# Fitting a minibinder to a proteasome α subunit

This site asks one small protein to meet several kinds of surface at once. A helix presents aliphatic side chains beside an acidic one, neighbouring strands and loops mix aromatic rings with polar groups, and the N-terminal segment is rich in arginine. A binder has to cover the nonpolar patches while finding partners for the charges among them.

The target is the proteasome subunit alpha type-2-like protein of Drosophila lebanonensis, and the binder is a helical minibinder of 79 residues. All structures and binding effects described here are computed, not measured.

Target sequence: MSRHRWEFCLTTFSPNGNLAQVEYAAAAASKGETSVGIRARGGVVIATVRWFESQLVDEKSLSNVKIVSENIGMTYSGLEPDFRVLADRARKNAEVYLAKHKERMPTLELVKQMGILLQEYTQSCGVRPFGVFLLFAGWESGRPFLYRIDPSGAYCSFTAAAFGKNAAIGNDYLKSQKCDEMTLDAAIPTAIMALKMGFEGTMSKHDIEVGVCDEKGFSLLNADTIKLYLNSLSDSK

Starting binder sequence: SEIDELLDEVFELLRKKKYKKAQKVIKKLLKMDLDEDDRRFFKGIKYYIEYKMGTYKNTDEFNQYMSQYHAQIAYEVAQ

Here is the predicted structure of the unmutated complex.
Amino acid sequence: MSRHRWEFCLTTFSPNGNLAQVEYAAAAASKGETSVGIRARGGVVIATVRWFESQLVDEKSLSNVKIVSENIGMTYSGLEPDFRVLADRARKNAEVYLAKHKERMPTLELVKQMGILLQEYTQSCGVRPFGVFLLFAGWESGRPFLYRIDPSGAYCSFTAAAFGKNAAIGNDYLKSQKCDEMTLDAAIPTAIMALKMGFEGTMSKHDIEVGVCDEKGFSLLNADTIKLYLNSLSDSK
Amino acid sequence: SEIDELLDEVFELLRKKKYKKAQKVIKKLLKMDLDEDDRRFFKGIKYYIEYKMGTYKNTDEFNQYMSQYHAQIAYEVAQ
């Protein structure tokens, strides 16, 4: 079993009365499609596997890795409808912060606000916790940031990890790659390979979504760029 | 490592709902030479086991560790 090394984790609440619902939500998240994040020198990569029917979708309609703001992106493992709700809220939080403070929202501040939201859904009558693990990739003040939020609203930073189904295979691969001093240029193919290791069948450019965050902000790789990475990984094996 | 092997054993026991056996293994892990991150996580597992067995005490420390680690541990058990 692969362990995630937690660089930073803040405590928030008492879990009385809702632990079983949190367990169900965590189980749902653990069975979602694989996602991965790597915090590298010069940037952050987050990536996820998407469903087979996405081969019929225009690449401009990518939905499983989302731009939150110019300098922040997000993805998930777990329930897609829950992610959709949380992505809309993250975008709104970033817009409100910018309007109020006249500066781009720091990644940790967004993660804290989103953590409070997820925590509220563990304690409110008539609702269930969100069934997702969220990944947030950000850049500000010359530094990369990578955070995970779980269904309880607890969050931590990390260097590199995969989540969701078959994540253990990807995590073993990431451990072999010594990600803690990796450049962004190396981190992108490393993240894609981590998804590929646990992927059933032959992975195509339509099976994954990849977001990259650096000094130029957060952006999504197009399918042609993803194809080039996949081809280079096949040639190296 | 021996720590990784014992941790894998703990999660296999938790998946089989063998909480008393898991409790013995986590107590052994907590006596080993651990860094602070591992010690905190394994203490989270200890409290998770006490919760599942119904033997926990509702202390501030129990609630702090459960709020930090419960969802992650449940995630790993579900894997």

In the starting model, binder helix 4 lies across target L19, V22, E23, S30 and F133, while helices 1 and 3 meet target R3. Each variant is made from the running best, initially this design, and compared with it.

## Helix 4 and the target's N-terminus

The first variant is A74K+Y75F, in helix 4. Binder A74 rests against target E23, while Y75 lies against target A29, S30 and F133 and hydrogen-bonds to the backbone of G164. The pair is likely, relative to the running best, to be detrimental to binding, and is dropped. The variant cannot be placed reliably on the target. Phenylalanine lacks the hydroxyl for that hydrogen bond, and lysine may be too long for its site despite the nearby acid, but either edit could be responsible.

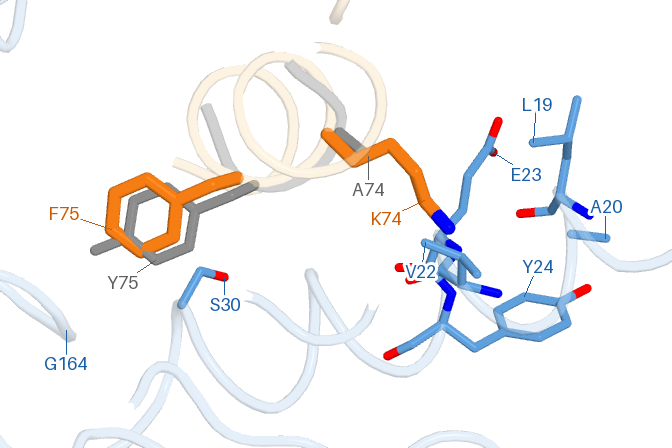
A74K+Y75F laid onto the earlier pose near target E23, S30 and G164, with old side chains gray, new ones orange and target residues blue. Only one of the repeated predictions is pictured each time, with dashes for its possible hydrogen bonds; the text counts only contacts that most of the models share.

E76N shortens and neutralizes a helix 4 residue that only grazes target M1. Due to this edit, the interaction is predicted to be undermined, so E76 stays. No dependable bound arrangement emerges. So light a contact hardly explains the result; the glutamate may complement the target's basic N-terminus, or favor the helix more than asparagine does.

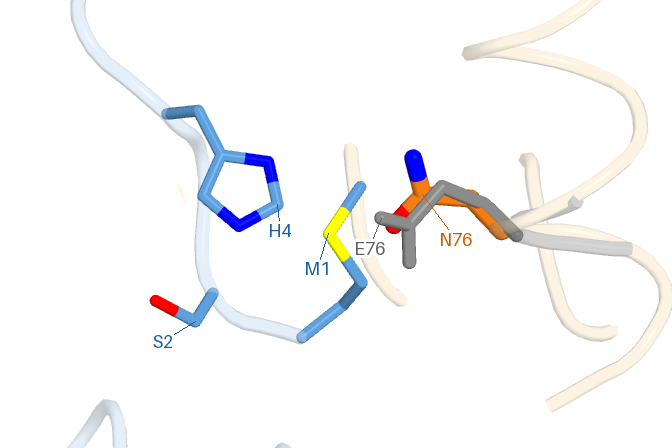
E76N laid onto the earlier pose beside target M1, S2 and H4.

F11L+E76Q alters the same glutamate together with binder F11, which leans on target M1 from helix 1. This variant is expected to bind less tightly than the running best and is set aside. Its position on the target is again uncertain. Both replacements of E76 remove a negative charge, which suggests a common cause, although the loss of the F11 ring could also account for this result.

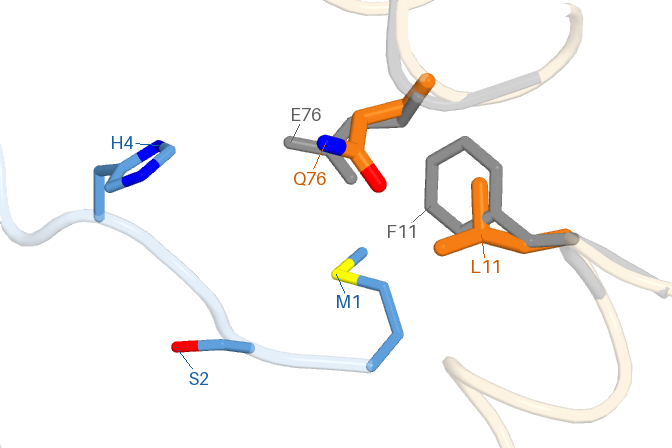
F11L+E76Q laid onto the earlier pose around target M1, S2 and H4.

L7Q puts an amide in helix 1, where leucine lies against target R3. Should this edit be made, recognition of the target is predicted to continue essentially unaltered, and the running best stands. Q7 makes no persistent contact, so the leucine's contact with R3 appears to contribute little.

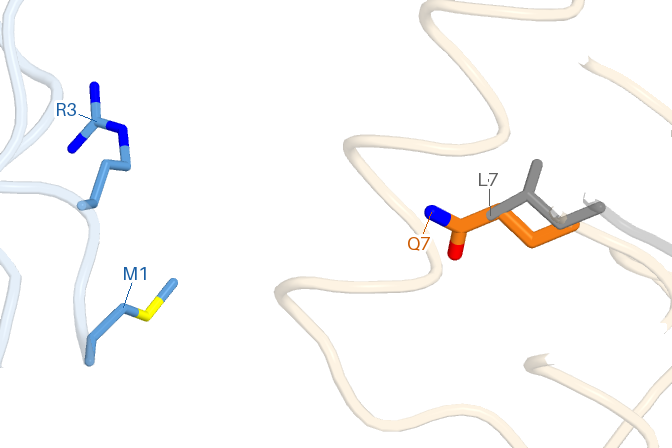
L7Q near target M1 and R3.

L7M replaces that same leucine beside target R3 with a longer, flexible nonpolar chain. Were the binder to take on L7M, the modelled result would be no appreciable change in binding, and L7 remains. M7 reaches target M1 as well as R3. Binder D4 gains a salt bridge to target K175, while binder Q72 loses touch with target W6. Position 7 seems tolerant, since reducing and extending its contacts give similar outcomes.

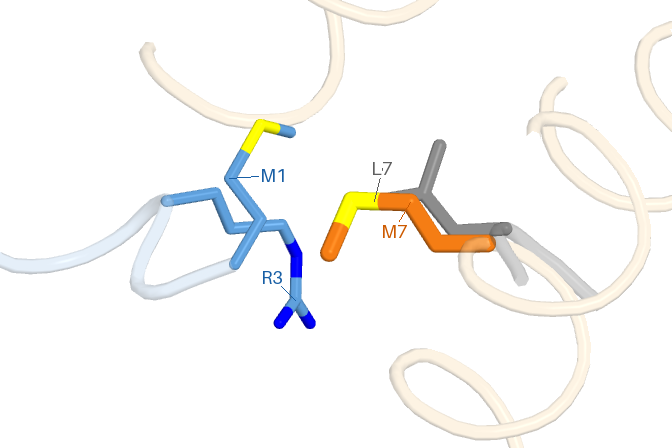
L7M alongside target M1 and R3.

## The face around L19, E23 and S30

A74S adds a hydroxyl to the binder alanine that rests on target E23. The edit is likely to be neutral for binding and is not carried forward. Serine keeps the contact without adding a hydrogen bond, and binder F11 slips off target M1. A small side chain apparently suffices here.

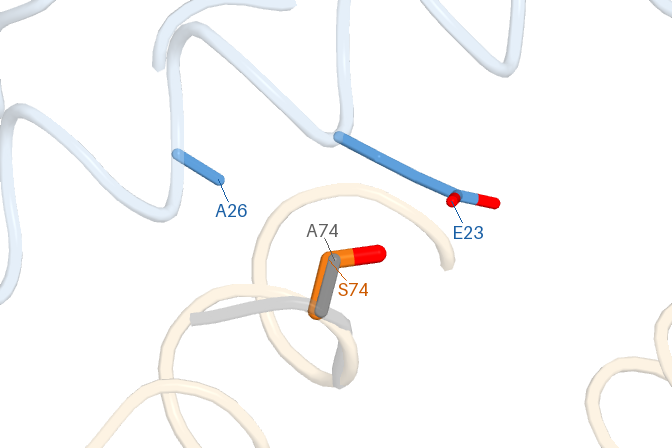
A74S next to target E23 and A26.

K16E+H70V reverses a charge in helix 1 and replaces a ring in helix 4. Binder K16 has no lasting contact with the target, whereas H70 touches target L19, V22 and E23 and hydrogen-bonds to E23. Due to the pair, the computed interaction is greatly reinforced, and this variant becomes the running best.

E16 also stays clear of the target, and V70 sits against L19 and V22. Binder Y48 and Y51 now hydrogen-bond to target E23 and binder F62 meets target L19, though binder Y75 leaves target A29. Valine plausibly suits the aliphatic patch while freeing E23 for the tyrosines. The charge reversal may contribute too, as neither edit is tested alone.

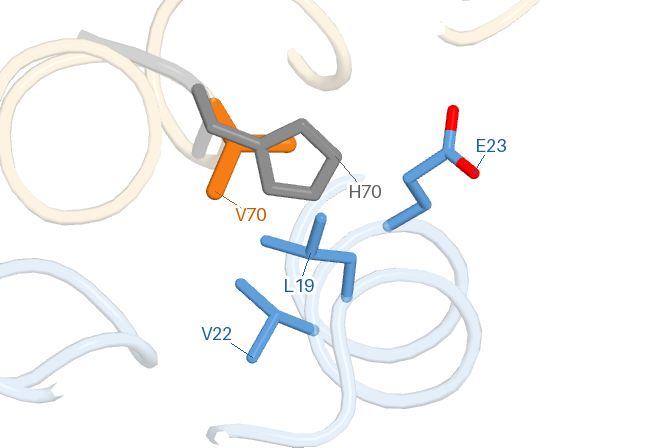
H70V among target L19, V22 and E23.

Y75H shrinks the binder ring that now lies against target S30, F133 and F163 and hydrogen-bonds to the G164 backbone. The Y75H variant is predicted to bind more tightly than the running best, and takes its place.

Histidine preserves all those interactions. Binder I3 gains contact with target R3, D4 pairs with target K175, and Q79 hydrogen-bonds to the backbone of target A167. In exchange, the Y51 bond to target E23 lapses, as does the packing of V70 against target L19 and of Q79 against target S30. A compact ring that can still donate a hydrogen bond may let the helix settle more comfortably.

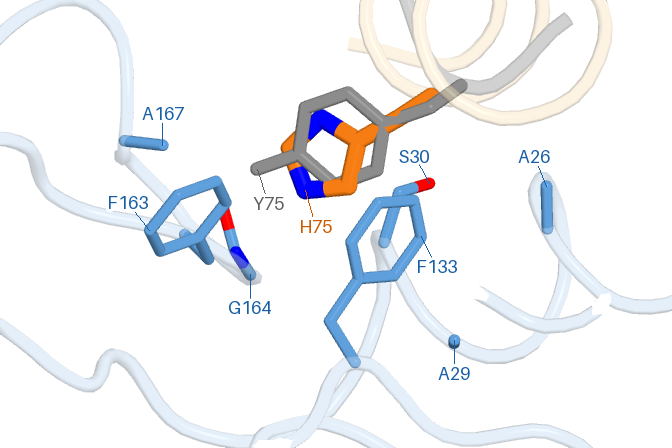
Y75H surrounded by target S30, F133, F163 and G164.

M66I introduces a branched side chain where binder methionine covers target L19. Should it be made, modelled recognition will stay much the same, so M66 is retained. Isoleucine also covers L19, and the Y51 and V70 contacts just lost return. However, binder I3 and D4 lose contacts with target R3, and binder D8 loses a hydrogen bond to the target M1 backbone. Either nonpolar side chain seems adequate.

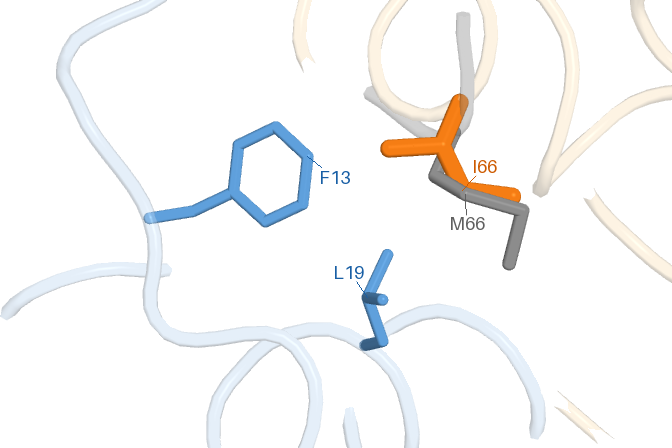
M66I near target F13 and L19.

N63A+H75S trims two helix 4 residues: N63, which touches target P15, and H75, with its contacts to target S30, F133, F163 and G164. Were the binder to take on both, the predicted result would be a large loss of binding, and neither is kept. A63 still touches P15, but S75 retains only F133 and loses the backbone hydrogen bond. The D4 link to target K175 and the Q79 link to target A167 also disappear. Removing the ring is the likelier cause, though N63A cannot be excluded.

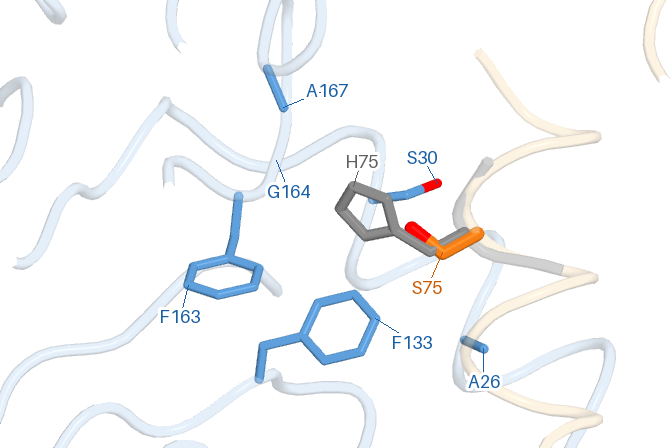
H75S facing target S30, F133, F163 and G164.

## Along helix 4 and its flanking loops

Y69N replaces a helix 4 tyrosine that has no sustained contact with the target. It is likely, relative to the running best, to be beneficial for binding, and is carried forward. N69 makes no sustained contact either. Binder S67 loses a backbone hydrogen bond to target S152, and binder E76 moves off target M1. The contacts do not explain the gain, which may arise within the binder itself.

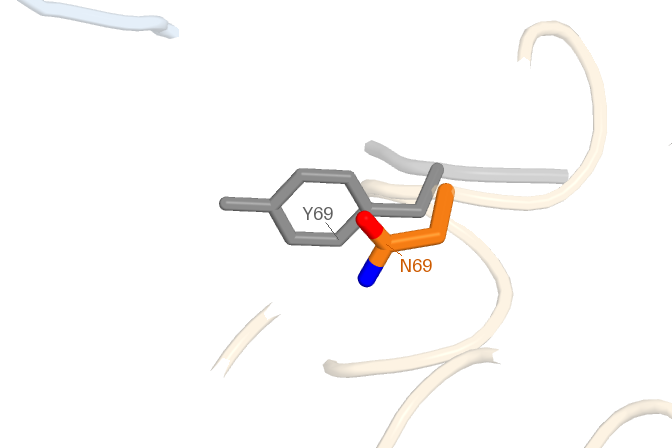
Y69N, with no target residue close enough to be drawn.

A71I+Q79I installs two isoleucines. Binder A71 sits against target D150, and the C-terminal Q79 hydrogen-bonds to the backbone of target S30, G164, N166 and A167. Due to these edits, the interaction is expected to be severely undermined, and both are discarded. No trustworthy complex is obtained. Isoleucine may crowd the aspartate at position 71, and its side chain cannot hydrogen-bond at position 79; their separate costs are unknown.

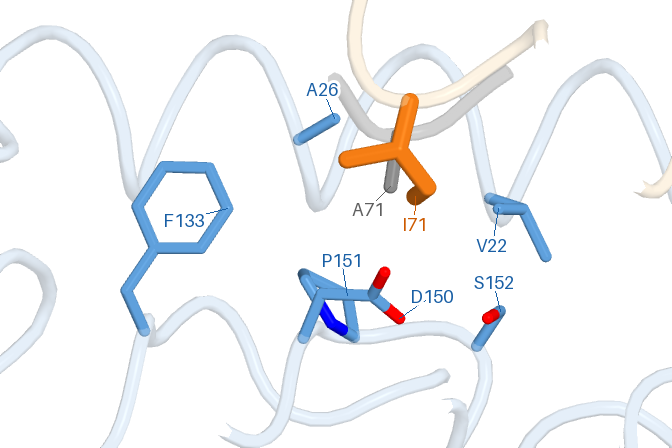
A71I amid target V22, A26, F133 and D150.

N58Q lengthens an amide in the loop before helix 4, where asparagine makes no regular contact with the target. This variant should, by prediction, bind about as well as the running best, which stays in place. Q58 merely brushes target P15 and N16, apparently too lightly to matter.

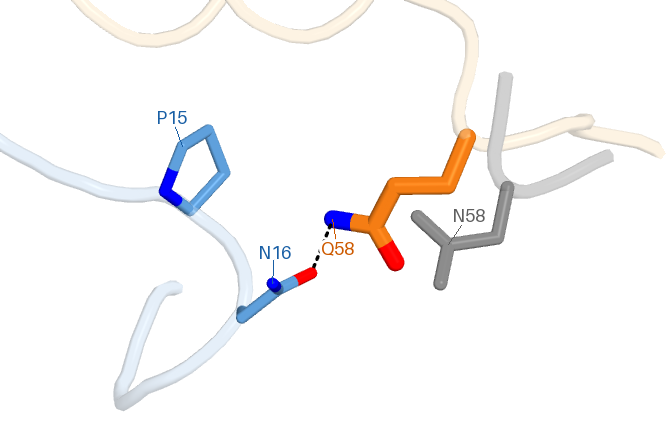
N58Q beside target P15 and N16.

N58Q+D60P combines that edit with a proline at the start of helix 4. Neither binder N58 nor D60 normally engages the target. Should both edits be made, recognition is predicted to improve, and the pair enters the running best.

Q58 now hydrogen-bonds to the backbone of target P15, while P60 stays off the target. Binder D37, F41 and A71 gain contacts with target R5, M1 and F133 respectively, and Q79 loses its bond to target A167. Since N58Q alone appears neutral, the gain seems to require D60P, by itself or in cooperation. Proline fits the first turn of a helix and may stiffen this junction, positioning the glutamine.

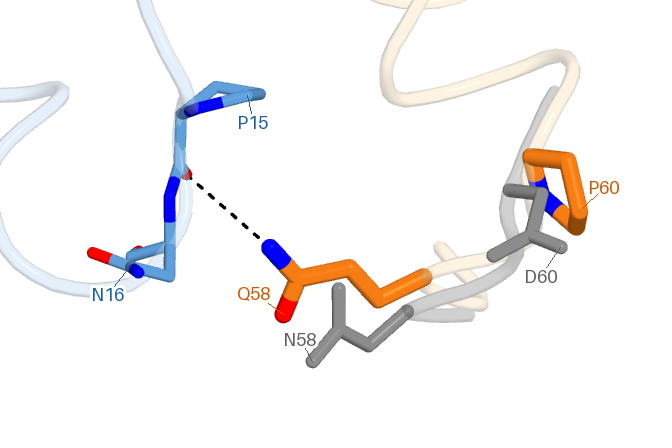
N58Q+D60P near target P15 and N16.

## The contacts at M1 and A27

F41Q+A78M changes binder F41, which meets target M1 from helix 3, and A78, which rests on target A27 from helix 4. Were the binder to take on this pair, the computed result would be a major loss of binding, so it is not adopted.

Q41 shifts to target R5 and W6, hydrogen-bonding to the W6 backbone, and M78 spreads over target A27, S30 and K31. Binder S67, V70 and Q72 also gain contacts. Yet binder I3 leaves target R3, and D4 loses its salt bridges to target R3 and K175. The new contacts may come at the price of displacing helix 1, though neither edit can be blamed individually.

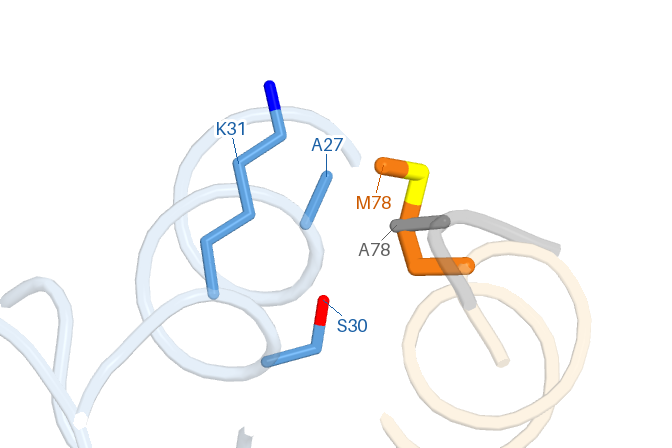
A78M against target A27, S30 and K31.

## What the site asks of a binder

The best design overall carries K16E+N58Q+D60P+Y69N+H70V+Y75H. It is predicted to bind far better than the start, and its interface is modelled with confidence.

Final binder sequence: SEIDELLDEVFELLREKKYKKAQKVIKKLLKMDLDEDDRRFFKGIKYYIEYKMGTYKQTPEFNQYMSQNVAQIAHEVAQ

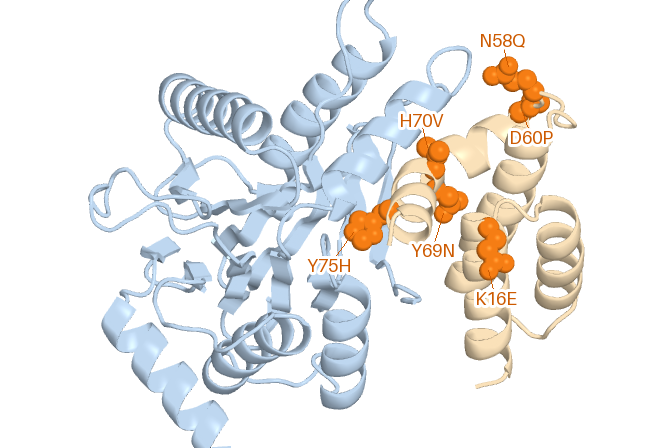
The whole final complex, with the target pale blue, the binder pale orange and side chains that differ from the start as orange spheres.

The predictions favor an interface carried by helix 4. Nonpolar side chains at binder positions 62, 66 and 70 cover target L19, while binder Y48 and K52 supply polar partners for target E23. Position 75 does best with histidine, a compact ring that meets target F133 and F163 and bonds to the G164 backbone. Binder Q79 and Q58 bond to the target backbone at either end of the helix, with proline favored at 60 alongside Q58. Away from the contact surface, asparagine is preferred to tyrosine at 69.

At the target's N-terminus, the favored design sets acidic D4, D35 and D38 against the arginines, and aromatic F11 and F41 against M1. It also keeps E76, whereas position 7 is permissive.

The predictions argue against replacing E76 with an amide. More tentatively, because these edits come only in pairs, they warn against enlarging the alanines at 71, 74 and 78 much, removing the ring or hydrogen-bond donor at 75, making 79 nonpolar, or giving up the rings at 11 and 41.